Changing a nanobody against a DUF2891 family protein

The target is a DUF2891 family protein from Bacteroidota, possibly a single domain of it: MKYYLAALLVTTSLCFSQQLTEVQAVALAKLPMKCLQQEYPNKLSQMLADSTELAGPKTLHPAFYGCFDWHSSVHGHWSLVYLLNRFPNLAGREEIINKLKINLSKENIAQEIAYLNKKPL

The starting binder is a nanobody, numbered sequentially along its chain: QVQLVESGGGPVEAGGSLRLSCAASGRTDSIDVMAWFRQAPGKEREFLSVLYLDNNSTSIADSVKGRFTMSRDPAKITVYLQMNGLKPEDTAVYYCAAEDNVLPVLLKDKYYYDDWGQGTQVTVSS

A model of the two together, with the target as the first chain:
Amino acid sequence: MKYYLAALLVTTSLCFSQQLTEVQAVALAKLPMKCLQQEYPNKLSQMLADSTELAGPKTLHPAFYGCFDWHSSVHGHWSLVYLLNRFPNLAGREEIINKLKINLSKENIAQEIAYLNKKPL
Amino acid sequence: QVQLVESGGGPVEAGGSLRLSCAASGRTDSIDVMAWFRQAPGKEREFLSVLYLDNNSTSIADSVKGRFTMSRDPAKITVYLQMNGLKPEDTAVYYCAAEDNVLPVLLKDKYYYDDWGQGTQVTVSS
């Protein structure tokens, strides 16, 4: 029976919140900064009611089209917000904020909400 | 675009009070939040307070809580920063900022705001 996985999960949770350095934070930001505005490749999973609903990833998800799929896009945005709040002097802060403002604009968020309201339950 | 004009700065003795004003003009119907920041010599621009225009609620930085209060003119897009119990370390250029979206987790970040005033100098003598 192996218990090191449970100990690792507890250790990484506690250490991560207390011991993450700014150098590591800049490195962690690299992937979402690369992919948040990269429309392709994309795993667009949706049910189309008819041909009028056929559209590209960015048209359907103007905030959350990047990073391969909607789920990864949401997590990418969350990770950047987390790093910004955790590290007030984070290098590249201005670029990160600018990407978040573009993707999470009032217009884009309104379209994401409209998309969710049309989705079958 | 939105134009922001701060006023009410100047010299003040330690323990004194000042009220800063920021008047917004231009495309003001799109403004959702207005904020106060300050920048002391050699320091980064620091968040002080934000006001949500839809309900006039405010949030204020812990560093000035209890001394500074943000408010709004009920008739127009003008916000105020009431500063009481001023200290020499409050010496800074005070900036008004505005934004047309509410992303609460980003409201304390200077890079979030697109519209800025030119600033007003507050100098607190000992």

Every structure and binding outcome here is a computed prediction, and none has been measured.

1. If the binder undergoes Y111->F + Y113->T, its complex with the target is predicted to form far less readily. In the starting design, CDR3 residue Y111 lies against the target's R93, E94 and I97, while Y113 only grazes target K101. The mutant cannot be placed reliably, so it is unclear whether losing a hydroxyl at 111 or a ring at 113 matters more. The starting sequence remains the working design.

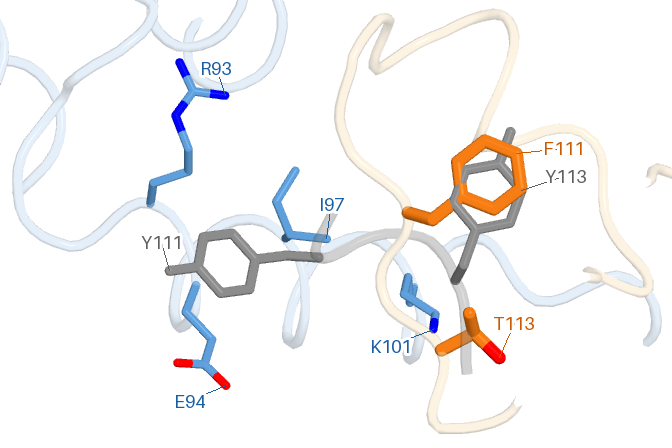
Y111->F + Y113->T laid onto the starting pose near target R93, E94, I97 and K101, with old side chains gray, new ones orange and target residues blue. The close-ups each come from a single predicted structure, whose polar contacts are dashed; the discussion ignores those that don't recur across predictions.

2. Predicted affinity following D100->Q + D114->M decreases relative to the working design. In CDR3, D100 makes a backbone hydrogen bond to target K106, and D114 forms a salt bridge with target K101. Their neutral replacements only brush these lysines, and the binder's N101 shifts its hydrogen bond from the backbone of target L104 to that of K106. Removing two acids beside positive charges plausibly explains the decline, and both changes are dropped.

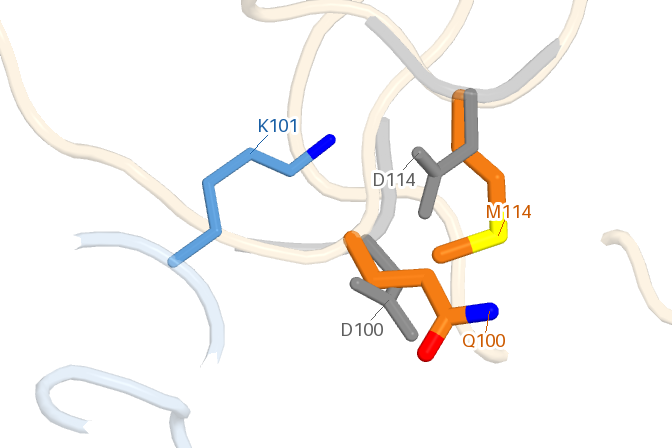
D100->Q + D114->M, shown with target K101.

3. The N101->Q + Y112->F mutant is predicted to be a stronger binder than the working design. At CDR3 position 101, the longer glutamine still rests on target K106 but gives up the hydrogen bond to target L104. F112 keeps the tyrosine's packing and backbone hydrogen bond with target K101, neither of which requires a hydroxyl. The binder's L103 also gains contact with K101. These modest shifts do not clearly explain the gain or assign it to either change. This mutant becomes the working design.

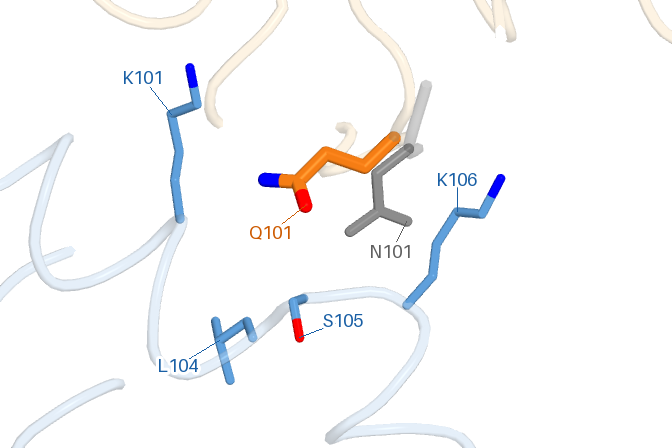
N101->Q, shown with target K101, L104, S105 and K106.

4. For D32->N + D100->S + F112->W, the modeled verdict is destabilizing for binding. In CDR1, position 32 trades a salt bridge with target K106 for a hydrogen bond, while S100 loses the backbone bond to that lysine. The larger W112 adds packing on target I97 and L100. Neighboring binder residues rearrange, gaining backbone bonds but losing L103's packing and E99's salt bridge with target K101. The tryptophan may crowd the loop, and the mutant is set aside.

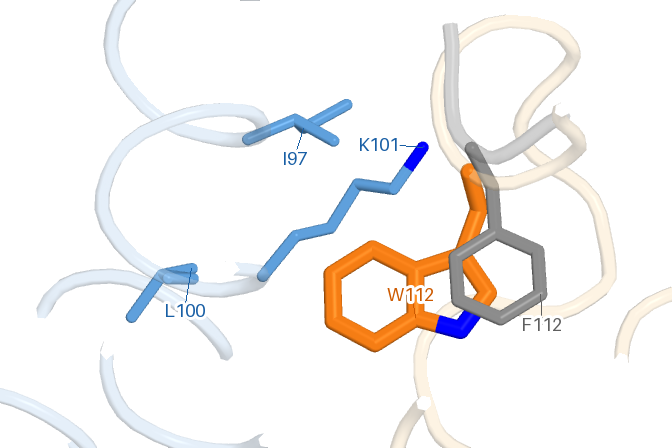
F112->W, shown with target I97, L100 and K101.

5. Q101->D + L106->M gives a much worse binder in the prediction. D101 still lies against target K106, and M106 in CDR3 touches target I97 and L100 just as leucine does, so the contacts do not explain the drop. An acid beside a lysine might look attractive, but no salt bridge appears. Neither change is kept.

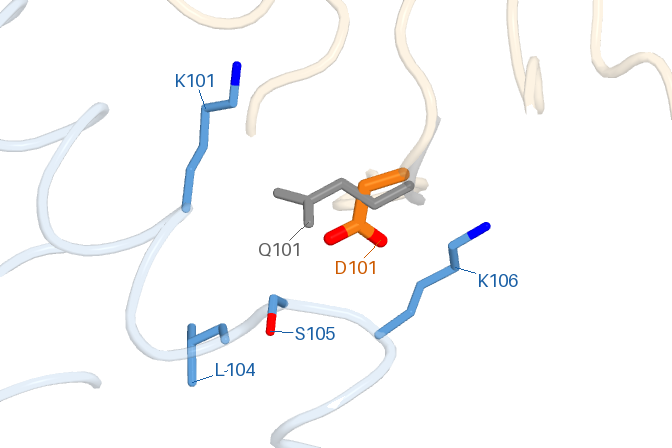
Q101->D, shown with target K101, L104, S105 and K106.

6. With D109->L + Y111->E, the binder is predicted to hold the target less tightly. D109 in CDR3 pairs with target R93 and rests on I97, whereas leucine leaves both for target L84. E111 takes over the salt bridge to R93 and still touches I97, but loses the tyrosine's contact with target E94. Relocating the acid apparently cannot replace an aspartate and an aromatic ring working side by side. The working design stands.

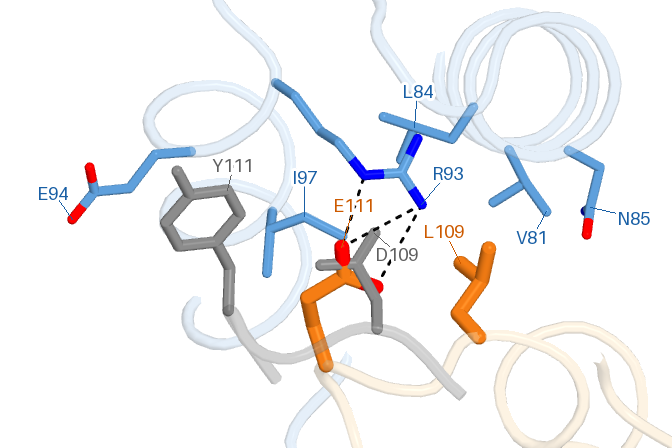
D109->L + Y111->E, shown with target V81, L84, N85, R93, E94 and I97.

7. If the binder undergoes E99->G + V102->D + F112->Y, the complex is expected to form much less readily. Glycine at CDR3 position 99 removes a salt bridge to target K101, and the binder's L103 also slips off that lysine. Position 102 has no lasting target contact before or after, and Y112 preserves the contacts of phenylalanine. The missing charge pair is the most visible explanation, though glycine may also loosen the loop. All three changes are discarded.

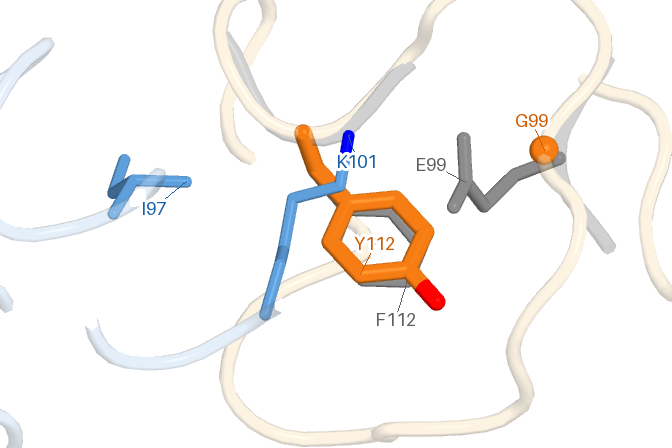
E99->G + F112->Y, shown with target I97 and K101.

8. Computed affinity following D32->G + D109->N falls sharply. G32 no longer reaches target K106, and N109 loses the salt bridge to target R93, only skimming L84, P88 and I97. The binder's Y111 also leaves I97. New hydrogen bonds from its Q101, V105 and Y111 seem unable to offset two missing salt bridges and the reduced packing, so the working design is retained.

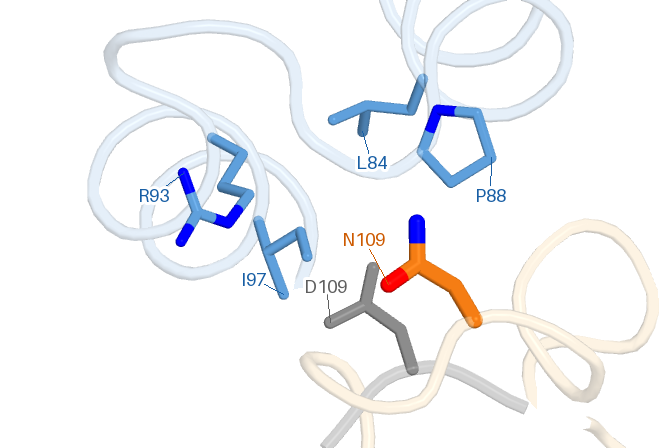
D109->N, shown with target L84, P88, R93 and I97.

9. The V105->Y + Y111->R mutant is predicted to be a far weaker binder than the working design. Y105 in CDR3 rests on target V81, as valine does, gaining no new partner for its bulk. R111 covers the same target residues as tyrosine but brings a positive charge close to target R93. Repulsion is a likely contributor, and neither change goes forward.

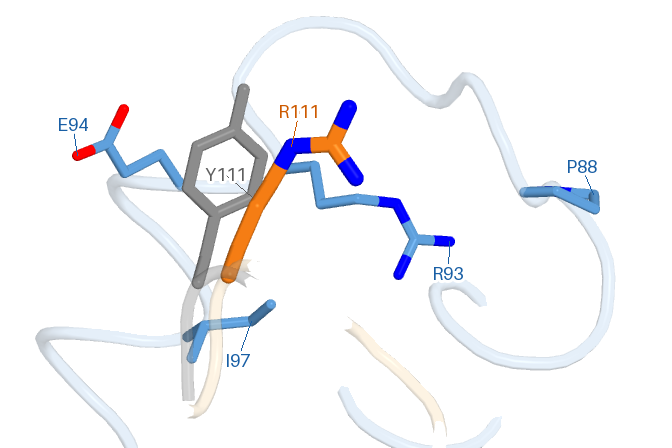
Y111->R, shown with target P88, R93, E94 and I97.

10. For D29->S + Q101->D + F112->Y, the prediction is strongly destabilizing for binding. CDR1 position 29 makes no lasting target contact in either form, and Y112 keeps its hold on target K101. D101 even adds a hydrogen bond to the backbone of target K106, so the contacts offer no explanation. Aspartate at 101 has now appeared in two large declines, making it suspect without isolating it. The mutant is dropped.

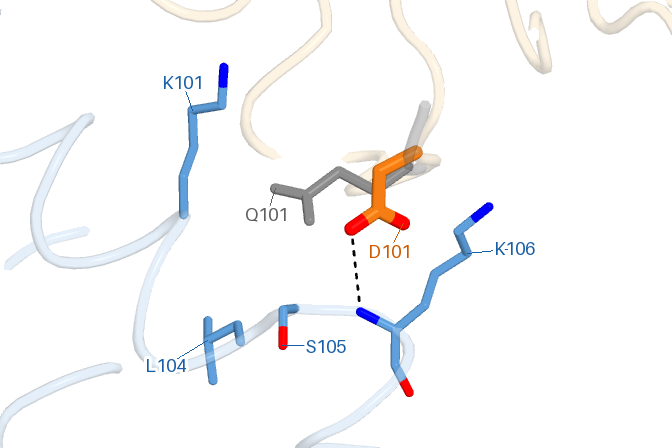
Q101->D, shown with target K101, L104, S105 and K106.

11. E99->D + V102->D + V105->G yields a better binder in the model. The shorter D99 preserves the salt bridge to target K101, and D102 stays out of steady contact. G105 gives up packing on target V81 but makes a backbone hydrogen bond to target N85. The binder's Q101 gains a bond to the backbone of K101, and F112 reaches target I97. Glycine may let the loop settle closer, although credit belongs to the three changes together. This mutant becomes the working design.

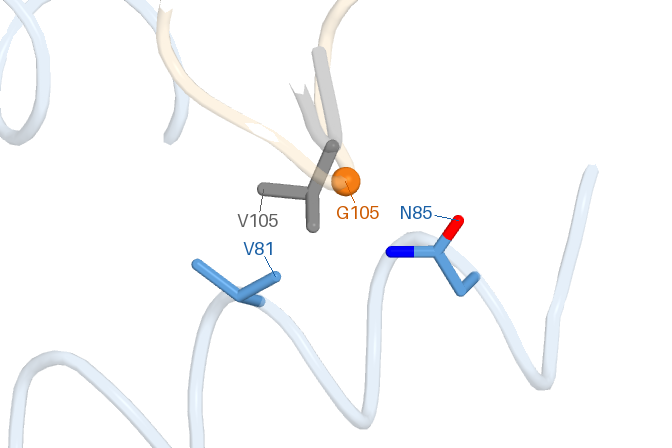
V105->G, shown with target V81 and N85.

12. With D32->S + L106->M, the binder is predicted to bind about as tightly as the working design. S32 replaces the salt bridge to target K106 with a hydrogen bond. M106 keeps the leucine's contact with target L100 but loses the one with V81. A small polar residue at 32 thus seems sufficient here, and the tolerance of methionine points toward Q101->D as the trouble in mutant 5. The working design is unchanged.

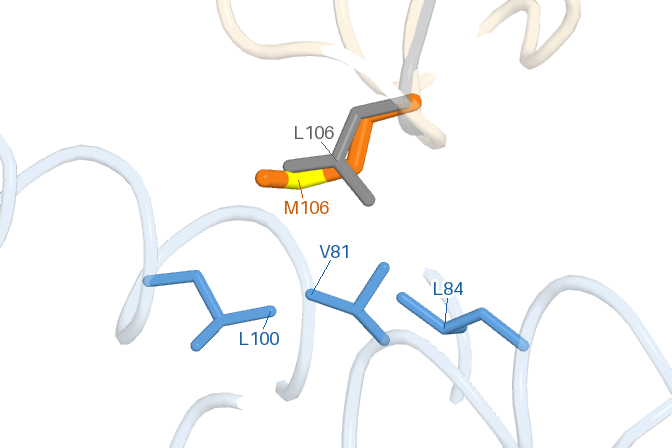
L106->M, shown with target V81, L84 and L100.

13. If the binder undergoes D29->S + D99->G + F112->Y, the modeled complex forms less readily. Position 29 again lacks steady contact, while G99 forfeits the salt bridge to target K101 and Y112 loses contact with target I97. The binder's Q101 also loses packing on K101 and a bond to the backbone of target L104. This echoes mutant 7 and suggests that the acid at 99 matters, although both mutants also carry Y112. The changes are set aside.

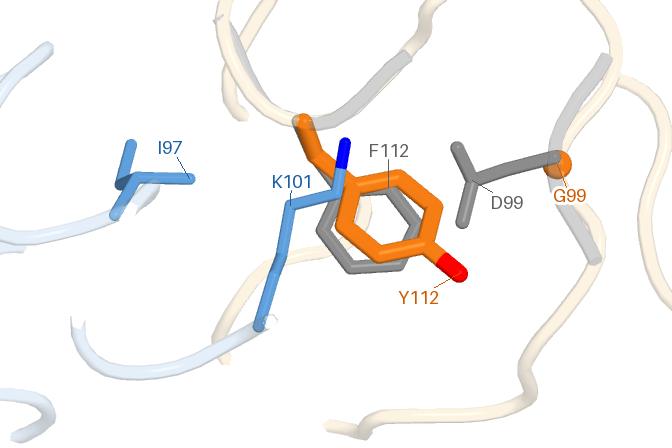
D99->G + F112->Y, shown with target I97 and K101.

14. Predicted affinity following D100->Y + L103->W + F112->V is roughly maintained. Y100 keeps the backbone bond to target K106, which needs no acidic side chain. W103 covers target K101 and L104 as leucine does. The smaller V112 stops packing on K101 but keeps its backbone bond there and its contact with target I97. The binder's Q101 moves from K101 toward target S105 and K106. Gains and losses may cancel, and the working design stays.

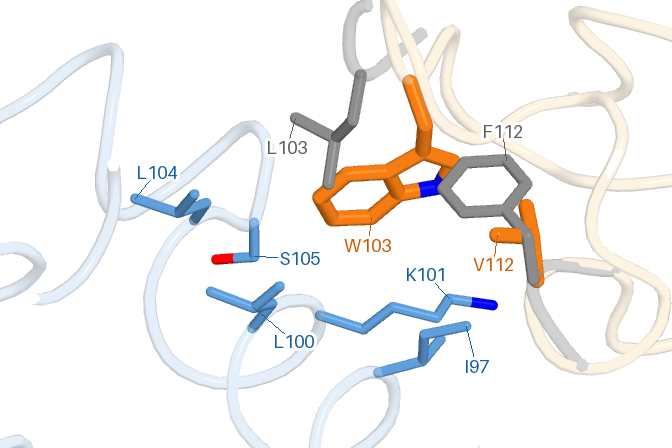
L103->W + F112->V, shown with target I97, L100, K101, L104 and S105.

15. The D100->Q + L106->E + Y111->H mutant is predicted to be a much weaker binder. It has no reliable pose, so only the old contacts offer clues. Glutamate would put a charge against the hydrophobic target residues V81 and L100, histidine shrinks the ring lying on target R93 and E94, and Q100 has already accompanied the loss of a bond to target K106. None of these changes is kept.

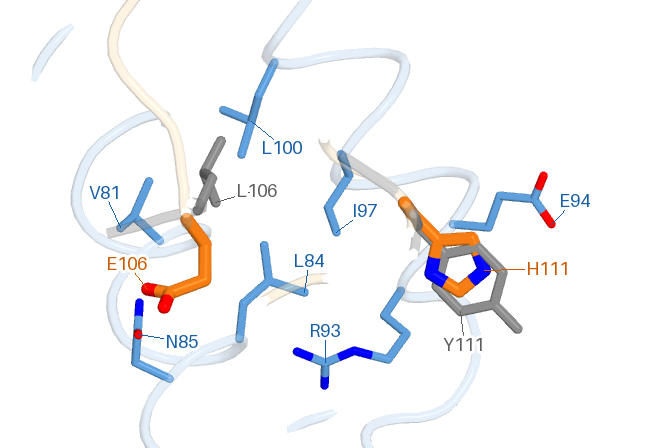
L106->E + Y111->H laid onto the working design's pose near target V81, L84, N85, R93, E94, I97 and L100.

The best design overall is mutant 11, carrying E99->D + N101->Q + V102->D + V105->G + Y112->F. It is predicted to bind far better than the start, with moderate confidence in its modeled interface.

Its sequence is: QVQLVESGGGPVEAGGSLRLSCAASGRTDSIDVMAWFRQAPGKEREFLSVLYLDNNSTSIADSVKGRFTMSRDPAKITVYLQMNGLKPEDTAVYYCAADDQDLPGLLKDKYFYDDWGQGTQVTVSS

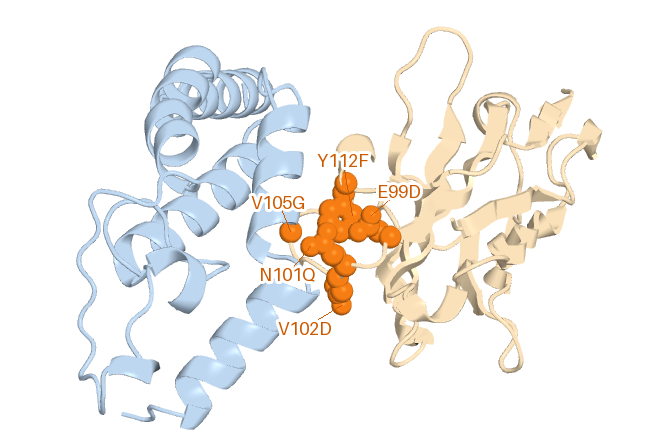
The whole final complex, with the target pale blue, the binder pale orange and side chains that differ from the start as orange spheres.

Against this largely helical, positively charged site, the predictions favor a CDR3 with acids at 99 and 114 for target K101 and at 109 for target R93. They favor tyrosine at 111 over R93 and E94, and hydrophobic side chains at 103, 106 and 112 for target V81, I97, L100, L104 and the stem of K101. Glutamine at 101 and glycine at 105 accompany the gains, making hydrogen bonds to the target's backbone and N85, respectively. Target K106 is best met by a backbone bond from position 100 and by aspartate or serine at 32.

The predictions argue against removing the CDR3 acids that form salt bridges, putting aspartate at 101 or a charge at 106, and replacing Y111, especially with a positive residue. Because every mutant combines changes, these preferences are inferences about individual positions.